Design review of a minibinder against a Bacteroidota thioesterase

Target thioesterase, from unclassified Bacteroidota: MNRKITLDLFNHSIPVQIRFNDLDLMGHVNNTEYINYFGVGRLHYFNLVFENIIDWKNYGVVLVNTCVDYIKPIYLNDTITVFSRTSRIGTKSFEMEQGIFNQKNELNSINKSVIVCYDFFKNISIETPQVWKEKLQKFERNSL

Starting minibinder, 85 residues: DKEKIKKKVDKAVKYALKTVDDIFNLDDENNKYDVKKSYEVDKDGKTIIVDVSVTLTDKKTGKTEPYGRFQFFFAKDDLDILFDN

Folding the sequences together gives this model.
Amino acid sequence: MNRKITLDLFNHSIPVQIRFNDLDLMGHVNNTEYINYFGVGRLHYFNLVFENIIDWKNYGVVLVNTCVDYIKPIYLNDTITVFSRTSRIGTKSFEMEQGIFNQKNELNSINKSVIVCYDFFKNISIETPQVWKEKLQKFERNSL
Amino acid sequence: DKEKIKKKVDKAVKYALKTVDDIFNLDDENNKYDVKKSYEVDKDGKTIIVDVSVTLTDKKTGKTEPYGRFQFFFAKDDLDILFDN
Repeated sequence: MNRKITLDLFNHSIPVQIRFNDLDLMGHVNNTEYINYFGVGRLHYFNLVFENIIDWKNYGVVLVNTCVDYIKPIYLNDTITVFSRTSRIGTKSFEMEQGIFNQKNELNSINKSVIVCYDFFKNISIETPQVWKEKLQKFERNSL
Repeated sequence: DKEKIKKKVDKAVKYALKTVDDIFNLDDENNKYDVKKSYEVDKDGKTIIVDVSVTLTDKKTGKTEPYGRFQFFFAKDDLDILFDN
């Protein structure tokens, strides 16, 4: 596997609890649970980066696409941390890159997402608001 | 309309296969890459799921091993934005 994603790319992380019910009979975390772990990290990232500038009752996000790359199994006794960053800001969307790393700093999985802002009142996707872009750029230290 | 859904599925599968190809650079004279794909649409018709698996075979030894496993989730009604520049 020639994916190059390392801890130093990220300014955000959150530990995530592995639950007994997350496991298959082989003692591996079911692949369906990885999406939930990434989701926890993504929600925390949004809350941290956007603080309270977004009226979530009227606005949200749509994951136009999310891709999970399953690299290394997660086991019950692992301690995992989800790392999240914005990797690109486009005109109509922004992209997030997330990684799950274990206690040995080994990469378990990568998640890449293409995200658009959604207006619930108009029931449509809209261009990423300028204030969202500014918060994302500031958090990522203008590396976008 | 089933034809409209099929067009969205075809776009999603194409996007997923291109993504995997770009990641792995599957054009390799020393190895044979076998890519298998499948898709489903969830029960409410809003999400297209594409599974892609890659198996590597060393042409010299004939040894085969799993090389990559990916799962893509697409919002059916918004996926065209992936193809806008």

The site centred on a target strand running from Val62 to Tyr70. The binder's third strand paired with it, joining the backbones of binder Arg69, Gln71, Phe73 and Ala75 to those of target Tyr70, Val68, Thr66 and Val64. The binder's second helix covered target Val64, Asn65, Val114 and Val116.

All structures and binding effects described here were predicted by computation, and none was measured. Each variant was built on and compared with the template, the best design at that point. Mutations always refer to the binder.

1. R69D and F70R put charges side by side in the third strand, where Arg69 had made a backbone hydrogen bond with target Tyr70 and Phe70 had rested on target Cys67 and Asp69. The variant ranked far worse. It could not be placed reliably on the target; lost aromatic packing and aspartate's poor fit to strands were both plausible causes.

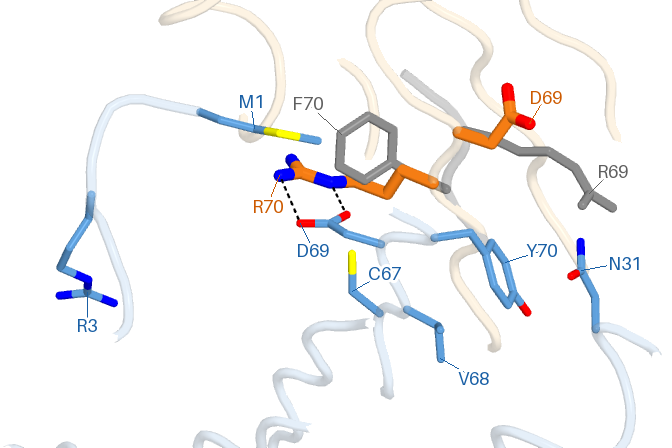
R69D and F70R near target Cys67, Asp69 and Tyr70, with old side chains gray, new ones orange and target residues blue. Dashes in these pictures mark polar contacts in a single prediction; the text goes by what most predictions agree on, which may be fewer bonds.

2. F70Y and F74Y added hydroxyls to the binder rings lying against target Cys67 and Asp69, and against target Asn65, respectively. The pair was predicted to bind far worse. No dependable binding geometry emerged, perhaps because at least one ring had no room for a polar tip.

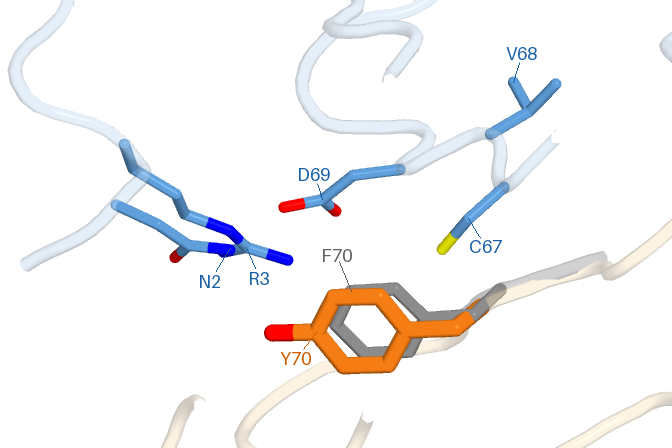
F70Y beside target Cys67, Val68 and Asp69.

3. F70D and F72Q replaced two phenylalanines that shared target Cys67, the first also touching target Asp69. The modelled interface deteriorated sharply. Binder Gln72 kept the cysteine contact and hydrogen-bonded to target Asn65, but binder Asp70 sat close to target Asp69, suggesting charge repulsion. Binder Asp78 also lost its hydrogen bond to target Ser125.

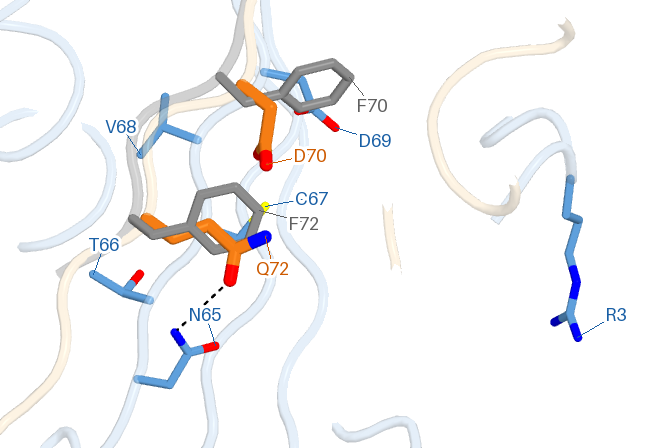
F70D and F72Q with target Asn65, Cys67 and Asp69.

4. Y15F, F72L and F73I altered three aromatics. Tyr15, in the first helix, had grazed target Asn65 and Val114; Phe72 had touched target Cys67; and Phe73 had packed against target Ile35 and Thr66. The variant underperformed badly in silico. Its position was uncertain, and although smaller side chains may have left gaps, no single mutation could be blamed.

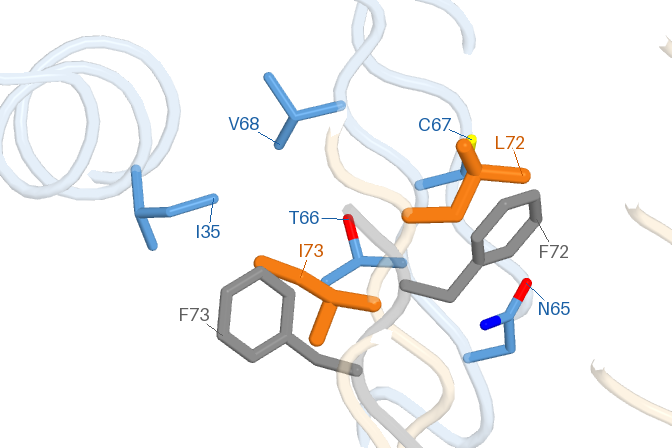
F72L and F73I overlaid on the template's pose, near target Ile35, Thr66 and Cys67.

5. I23E, R69Y and L82Y spanned both helices and the pairing strand. Ile23 had no consistent target partner, Arg69 had paired with target Tyr70, and Leu82 had covered target Val64, Asn65 and Val114. Predicted binding was far worse. No convincing complex formed in the model, possibly because tyrosine crowded the valine patch or glutamate disturbed the binder's first helix.

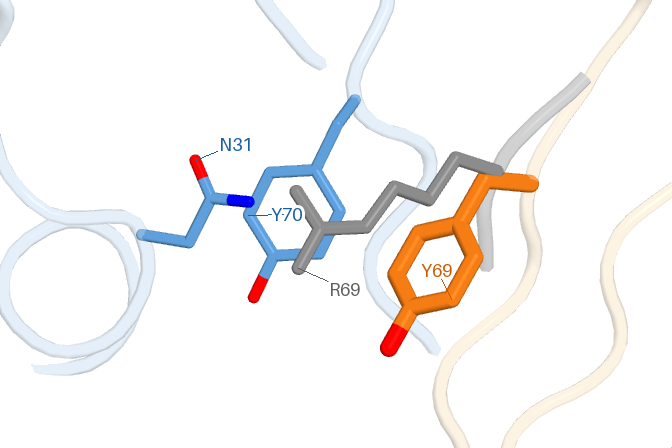
R69Y overlaid on the template's pose, beside target Asn31 and Tyr70.

6. I23L, F73H and L79E changed Ile23, which lacked a lasting contact, Phe73 on target Ile35 and Thr66, and Leu79 at the edge of target Val64. Together they were predicted to destabilize the complex severely. The binding mode was unresolved; a polar histidine and a charged glutamate may have suited these nonpolar neighbours poorly.

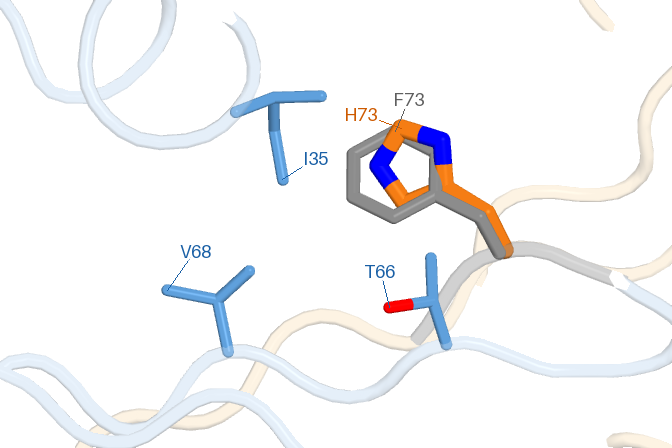
F73H overlaid on the template's pose, with target Ile35, Thr66 and Val68.

7. I23M, F70A and F73L varied the same helix position and removed the rings lying on target Cys67 and Asp69 and on target Ile35 and Thr66. This combination ranked far worse. The model offered no trustworthy contacts, but reduced packing on both faces of the binder strand was a reasonable explanation.

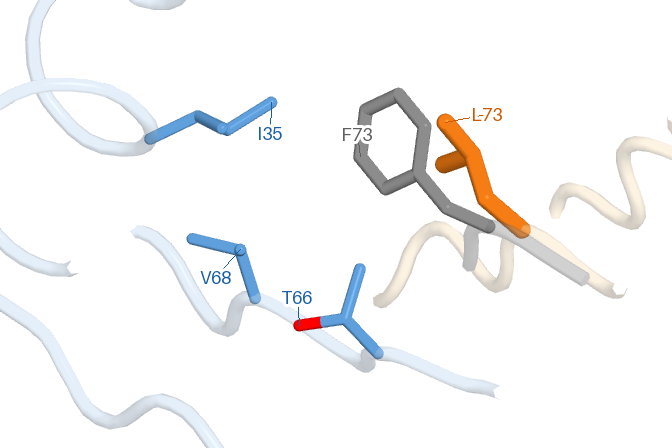
F73L near target Ile35, Thr66 and Val68.

8. Y15I and L82I placed isoleucine in each helix. Tyr15 had brushed target Asn65 and Val114, while Leu82 had sat firmly on both and on target Val64. The variant was predicted to bind far worse. It found no well-defined placement. Isoleucine branches close to the backbone, which may have upset helix packing despite its hydrophobicity.

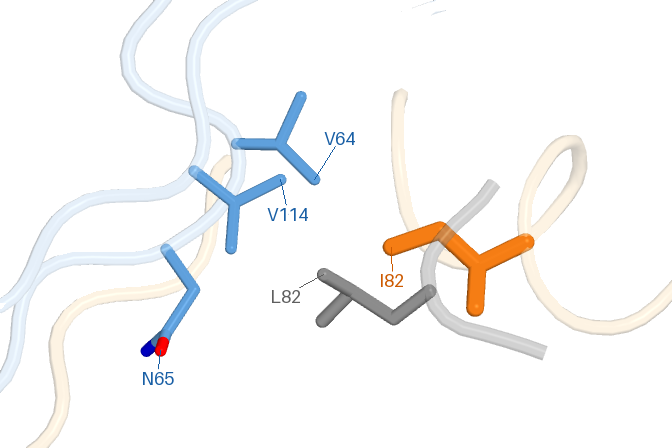
L82I overlaid on the template's pose, with target Val64, Asn65 and Val114.

9. F70H and F74S substituted polar residues for the rings on target Cys67 and Asp69 and on target Asn65. The modelled interface deteriorated greatly. The binder shifted: its Gly68, His70 and Ser74 now paired with target Tyr70, Val68 and Val64, each one position earlier along the binder than before. The phenylalanines may therefore have helped hold the strands in register.

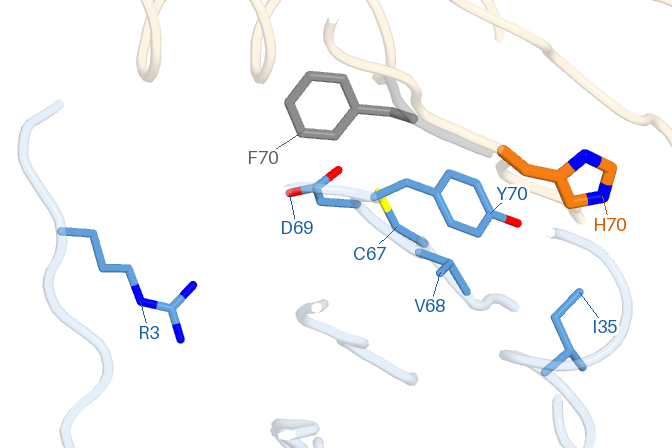
F70H among target Cys67, Val68, Asp69 and Tyr70.

10. Q71E and D78F changed the strand and the following loop. Gln71 had paired with target Val68 and both touched and hydrogen-bonded to target Tyr70; Asp78 had touched target Val62 and bonded to target Ser125. The variant ranked better and became the template. Binder Glu71 retained the glutamine's contacts, while binder Phe78 gave up the serine bond and lay across target Val62, Val64 and Tyr118. Covering that hydrophobic patch was the likelier benefit, though neither mutation was tested alone.

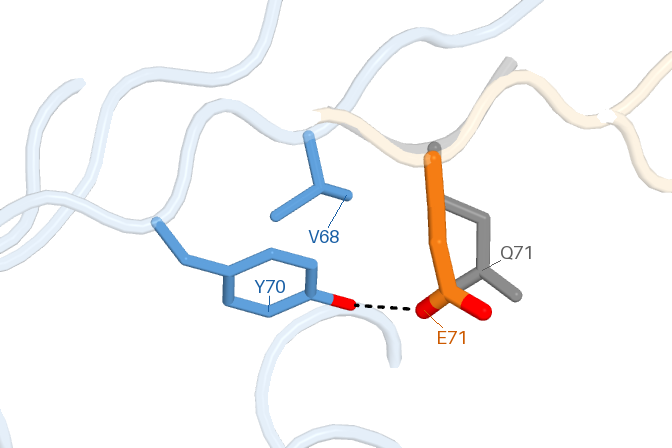
Q71E beside target Val68 and Tyr70.

11. R69Y, E71D and F74L all fell in the third strand, where Arg69 and Glu71 had engaged target Tyr70 and Phe74 had leaned on target Asn65. The variant underperformed the new template by a wide margin in silico. All three replacements kept their partners, although binder Phe73 lost its backbone hydrogen bond to target Asn65. So small a difference did not readily explain the drop.

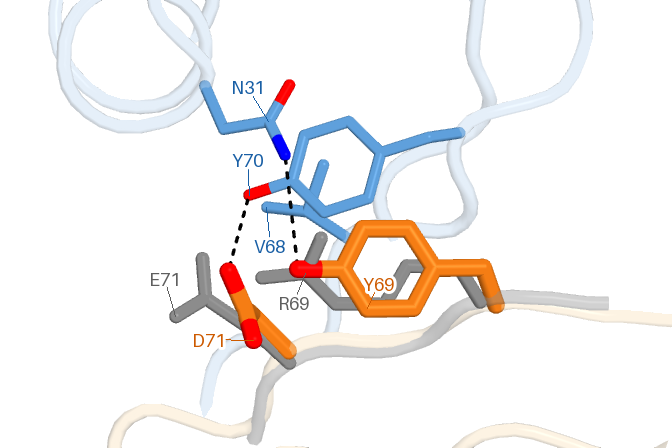
R69Y and E71D with target Asn31, Val68 and Tyr70.

12. N25G and F73N replaced a loop asparagine without a regular target contact and the ring against target Ile35 and Thr66. They were predicted to destabilize the complex strongly. No reliable arrangement was found. As with earlier replacements of binder Phe73, loss of the large nonpolar ring was a likely factor, and glycine may have loosened the loop.

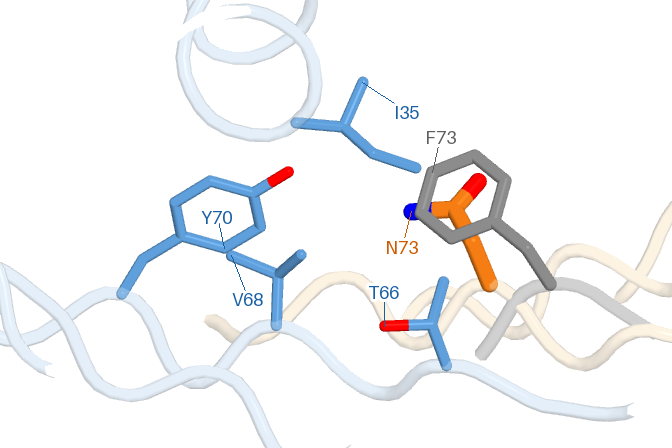
F73N overlaid on the template's pose, near target Ile35, Thr66 and Val68.

13. Y67D, R69Y and F72S revised the third strand. Tyr67 had only skimmed target Arg3, Arg69 had paired with and touched target Tyr70, and Phe72 had rested on target Cys67. The variant outperformed the template in silico, and all three mutations were carried forward. Binder Asp67 hydrogen-bonded to target Asn2 and, through its backbone, to target Arg3; binder Tyr69 and Ser72 kept the old contacts. Binder Tyr15 settled onto target Asn65 and Val114, and binder Thr19 onto target Cys67, while binder Ile23 left target Met1 and Arg3. The small serine may have let the first helix approach, but its contribution could not be separated from the others.

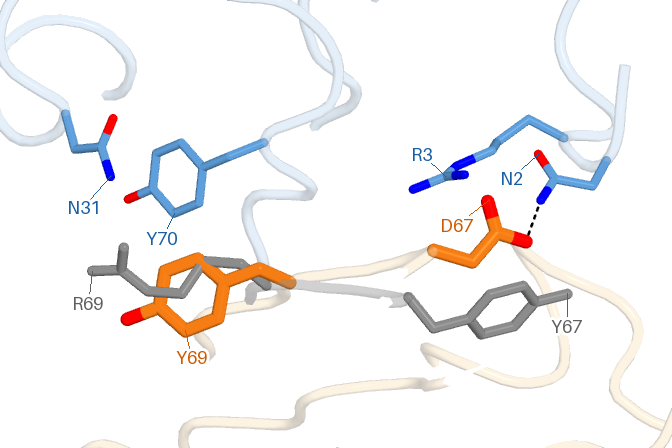
Y67D and R69Y near target Asn2, Arg3 and Tyr70.

14. D21T, F70W and F78I changed Asp21, whose backbone had bonded to target Lys4, Phe70 on target Cys67 and Asp69, and Phe78 on target Val62, Val64 and Tyr118. The variant ranked worse. Binder Trp70 kept its packing and added a hydrogen bond to target Asp69, but binder Thr21 lost target Lys4 and binder Ile78 no longer reached target Tyr118. The first helix also shed contacts with target Lys112 and Val114, perhaps displaced by the bulkier tryptophan.

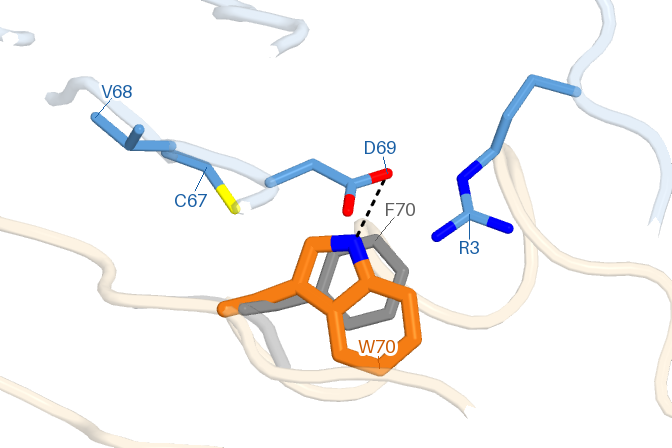
F70W beside target Arg3, Cys67 and Asp69.

15. D22E, F70R and N85L affected three regions. Asp22 had bonded through its backbone to target Lys4, Phe70 had covered target Cys67 and Asp69, and terminal Asn85 had hydrogen-bonded to target Arg88, Thr91, Lys92 and Ser93. Binding was predicted to be far worse. The binder had no settled position, so there was no evidence of a salt bridge to target Asp69. Leucine's inability to form side-chain hydrogen bonds may have compounded the loss of the ring.

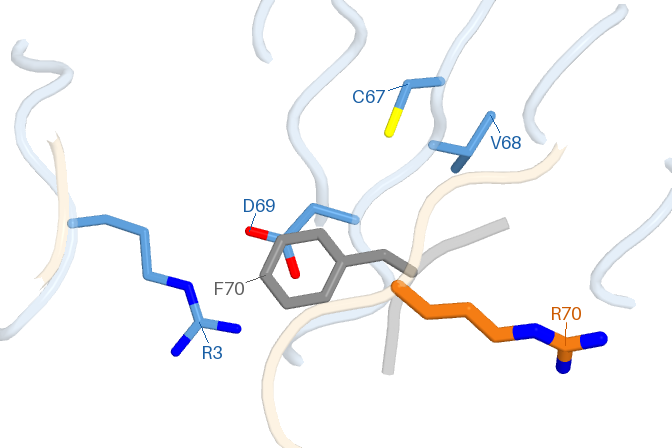
F70R overlaid on the template's pose, near target Arg3, Cys67 and Asp69.

16. F73D and L82F exchanged the ring on target Ile35 and Thr66 for an acid and enlarged the residue on target Val64, Asn65 and Val114. The modelled interface deteriorated severely. Binder Asp73 kept the backbone bonds but lost the packing, whereas binder Phe82 retained leucine's partners. Binder Ser72 gained a bond to target Asn65, but some contacts with target Lys4, Tyr70 and Thr91 disappeared. Backbone pairing alone seemed insufficient at binder position 73.

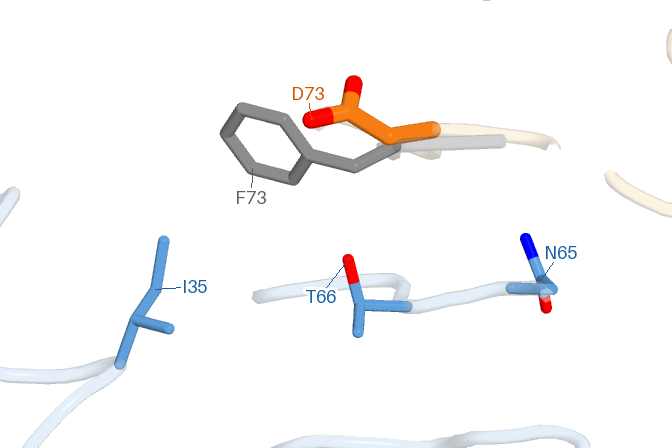
F73D with target Ile35, Asn65 and Thr66.

17. E71W, F74H and N85S replaced the glutamate bonded to target Tyr70, the ring on target Asn65, and the asparagine nestled against the target loop from Gly90 to Lys92. The result ranked far worse. Its contacts could not be assigned with confidence. Tryptophan may have been too bulky, histidine too polar, or serine too short to bridge the loop.

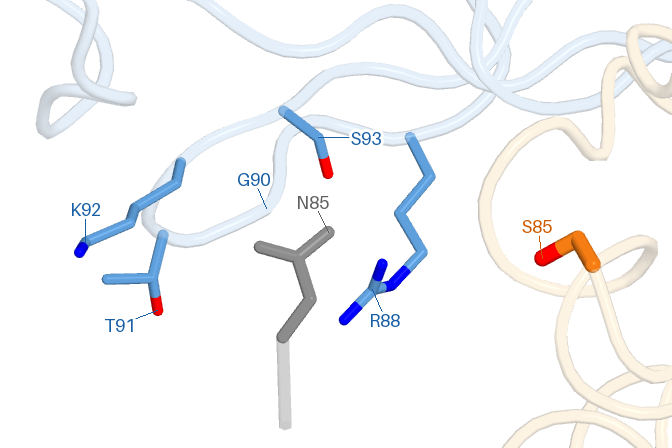
N85S overlaid on the template's pose, with target Arg88 and Gly90 through Ser93.

18. F24D, F70Y and S72N altered Phe24, which had lain against target Asn2 and Arg3, and the two strand residues touching target Cys67. The variant underperformed heavily in silico. The binder moved, none of the new residues held a consistent contact, and the first helix lost packing on target Cys67, Lys112 and Val114. Added polarity at binder positions 24 and 70 may have disrupted how helix and strand met the target together.

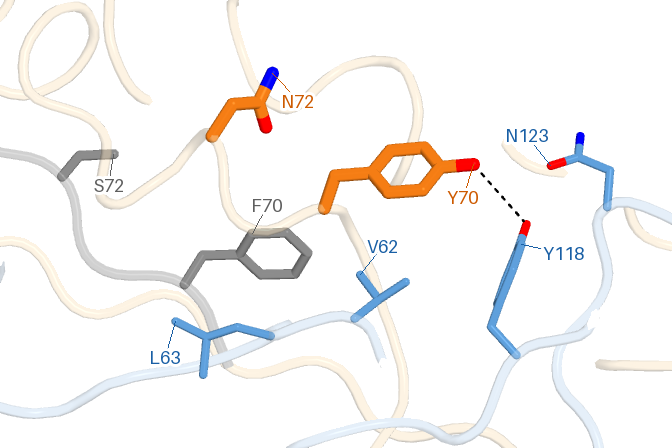
F70Y and S72N with the template overlaid on the variant's pose, showing target Val62, Leu63 and Tyr118.

The best design was variant 13, which carried Y67D, R69Y, Q71E, F72S and D78F. It ranked better than the starting design, and its interface was predicted with confidence.

Final sequence: DKEKIKKKVDKAVKYALKTVDDIFNLDDENNKYDVKKSYEVDKDGKTIIVDVSVTLTDKKTGKTEPDGYFESFFAKDFLDILFDN

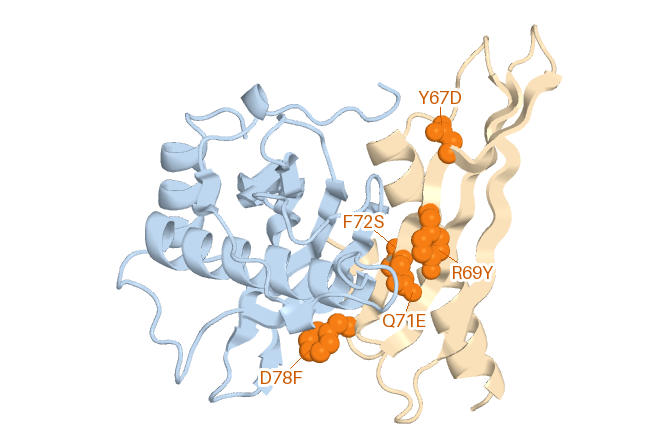
The whole final complex, with the target pale blue, the binder pale orange and side chains that differ from the start as orange spheres.

The predictions favored a binder strand paired with target Val64 through Tyr70 by way of binder positions 69, 71, 73 and 75. They also favored phenylalanine at binder position 70 against target Cys67 and Asp69, at 73 against target Ile35 and Thr66, and at 74 against target Asn65. Every variant that replaced one of these rings ranked worse, although mutations always came in groups, so individual preferences remained inferences.

Around that core, the favored binder had an aromatic residue at 78 reaching target Tyr118, leucine at 82 on the target's valines, and asparagine at 85 bonding to the target loop. Binder Tyr69 and Glu71 engaged target Tyr70, binder Asp67 bonded to the target's N-terminal segment, and a small serine at binder position 72 accompanied closer packing of the first helix. The predictions argued against charged or smaller residues at binder positions 70 and 73, especially an acid next to target Asp69, and against assuming that conservative swaps such as F70Y or L82I would be harmless.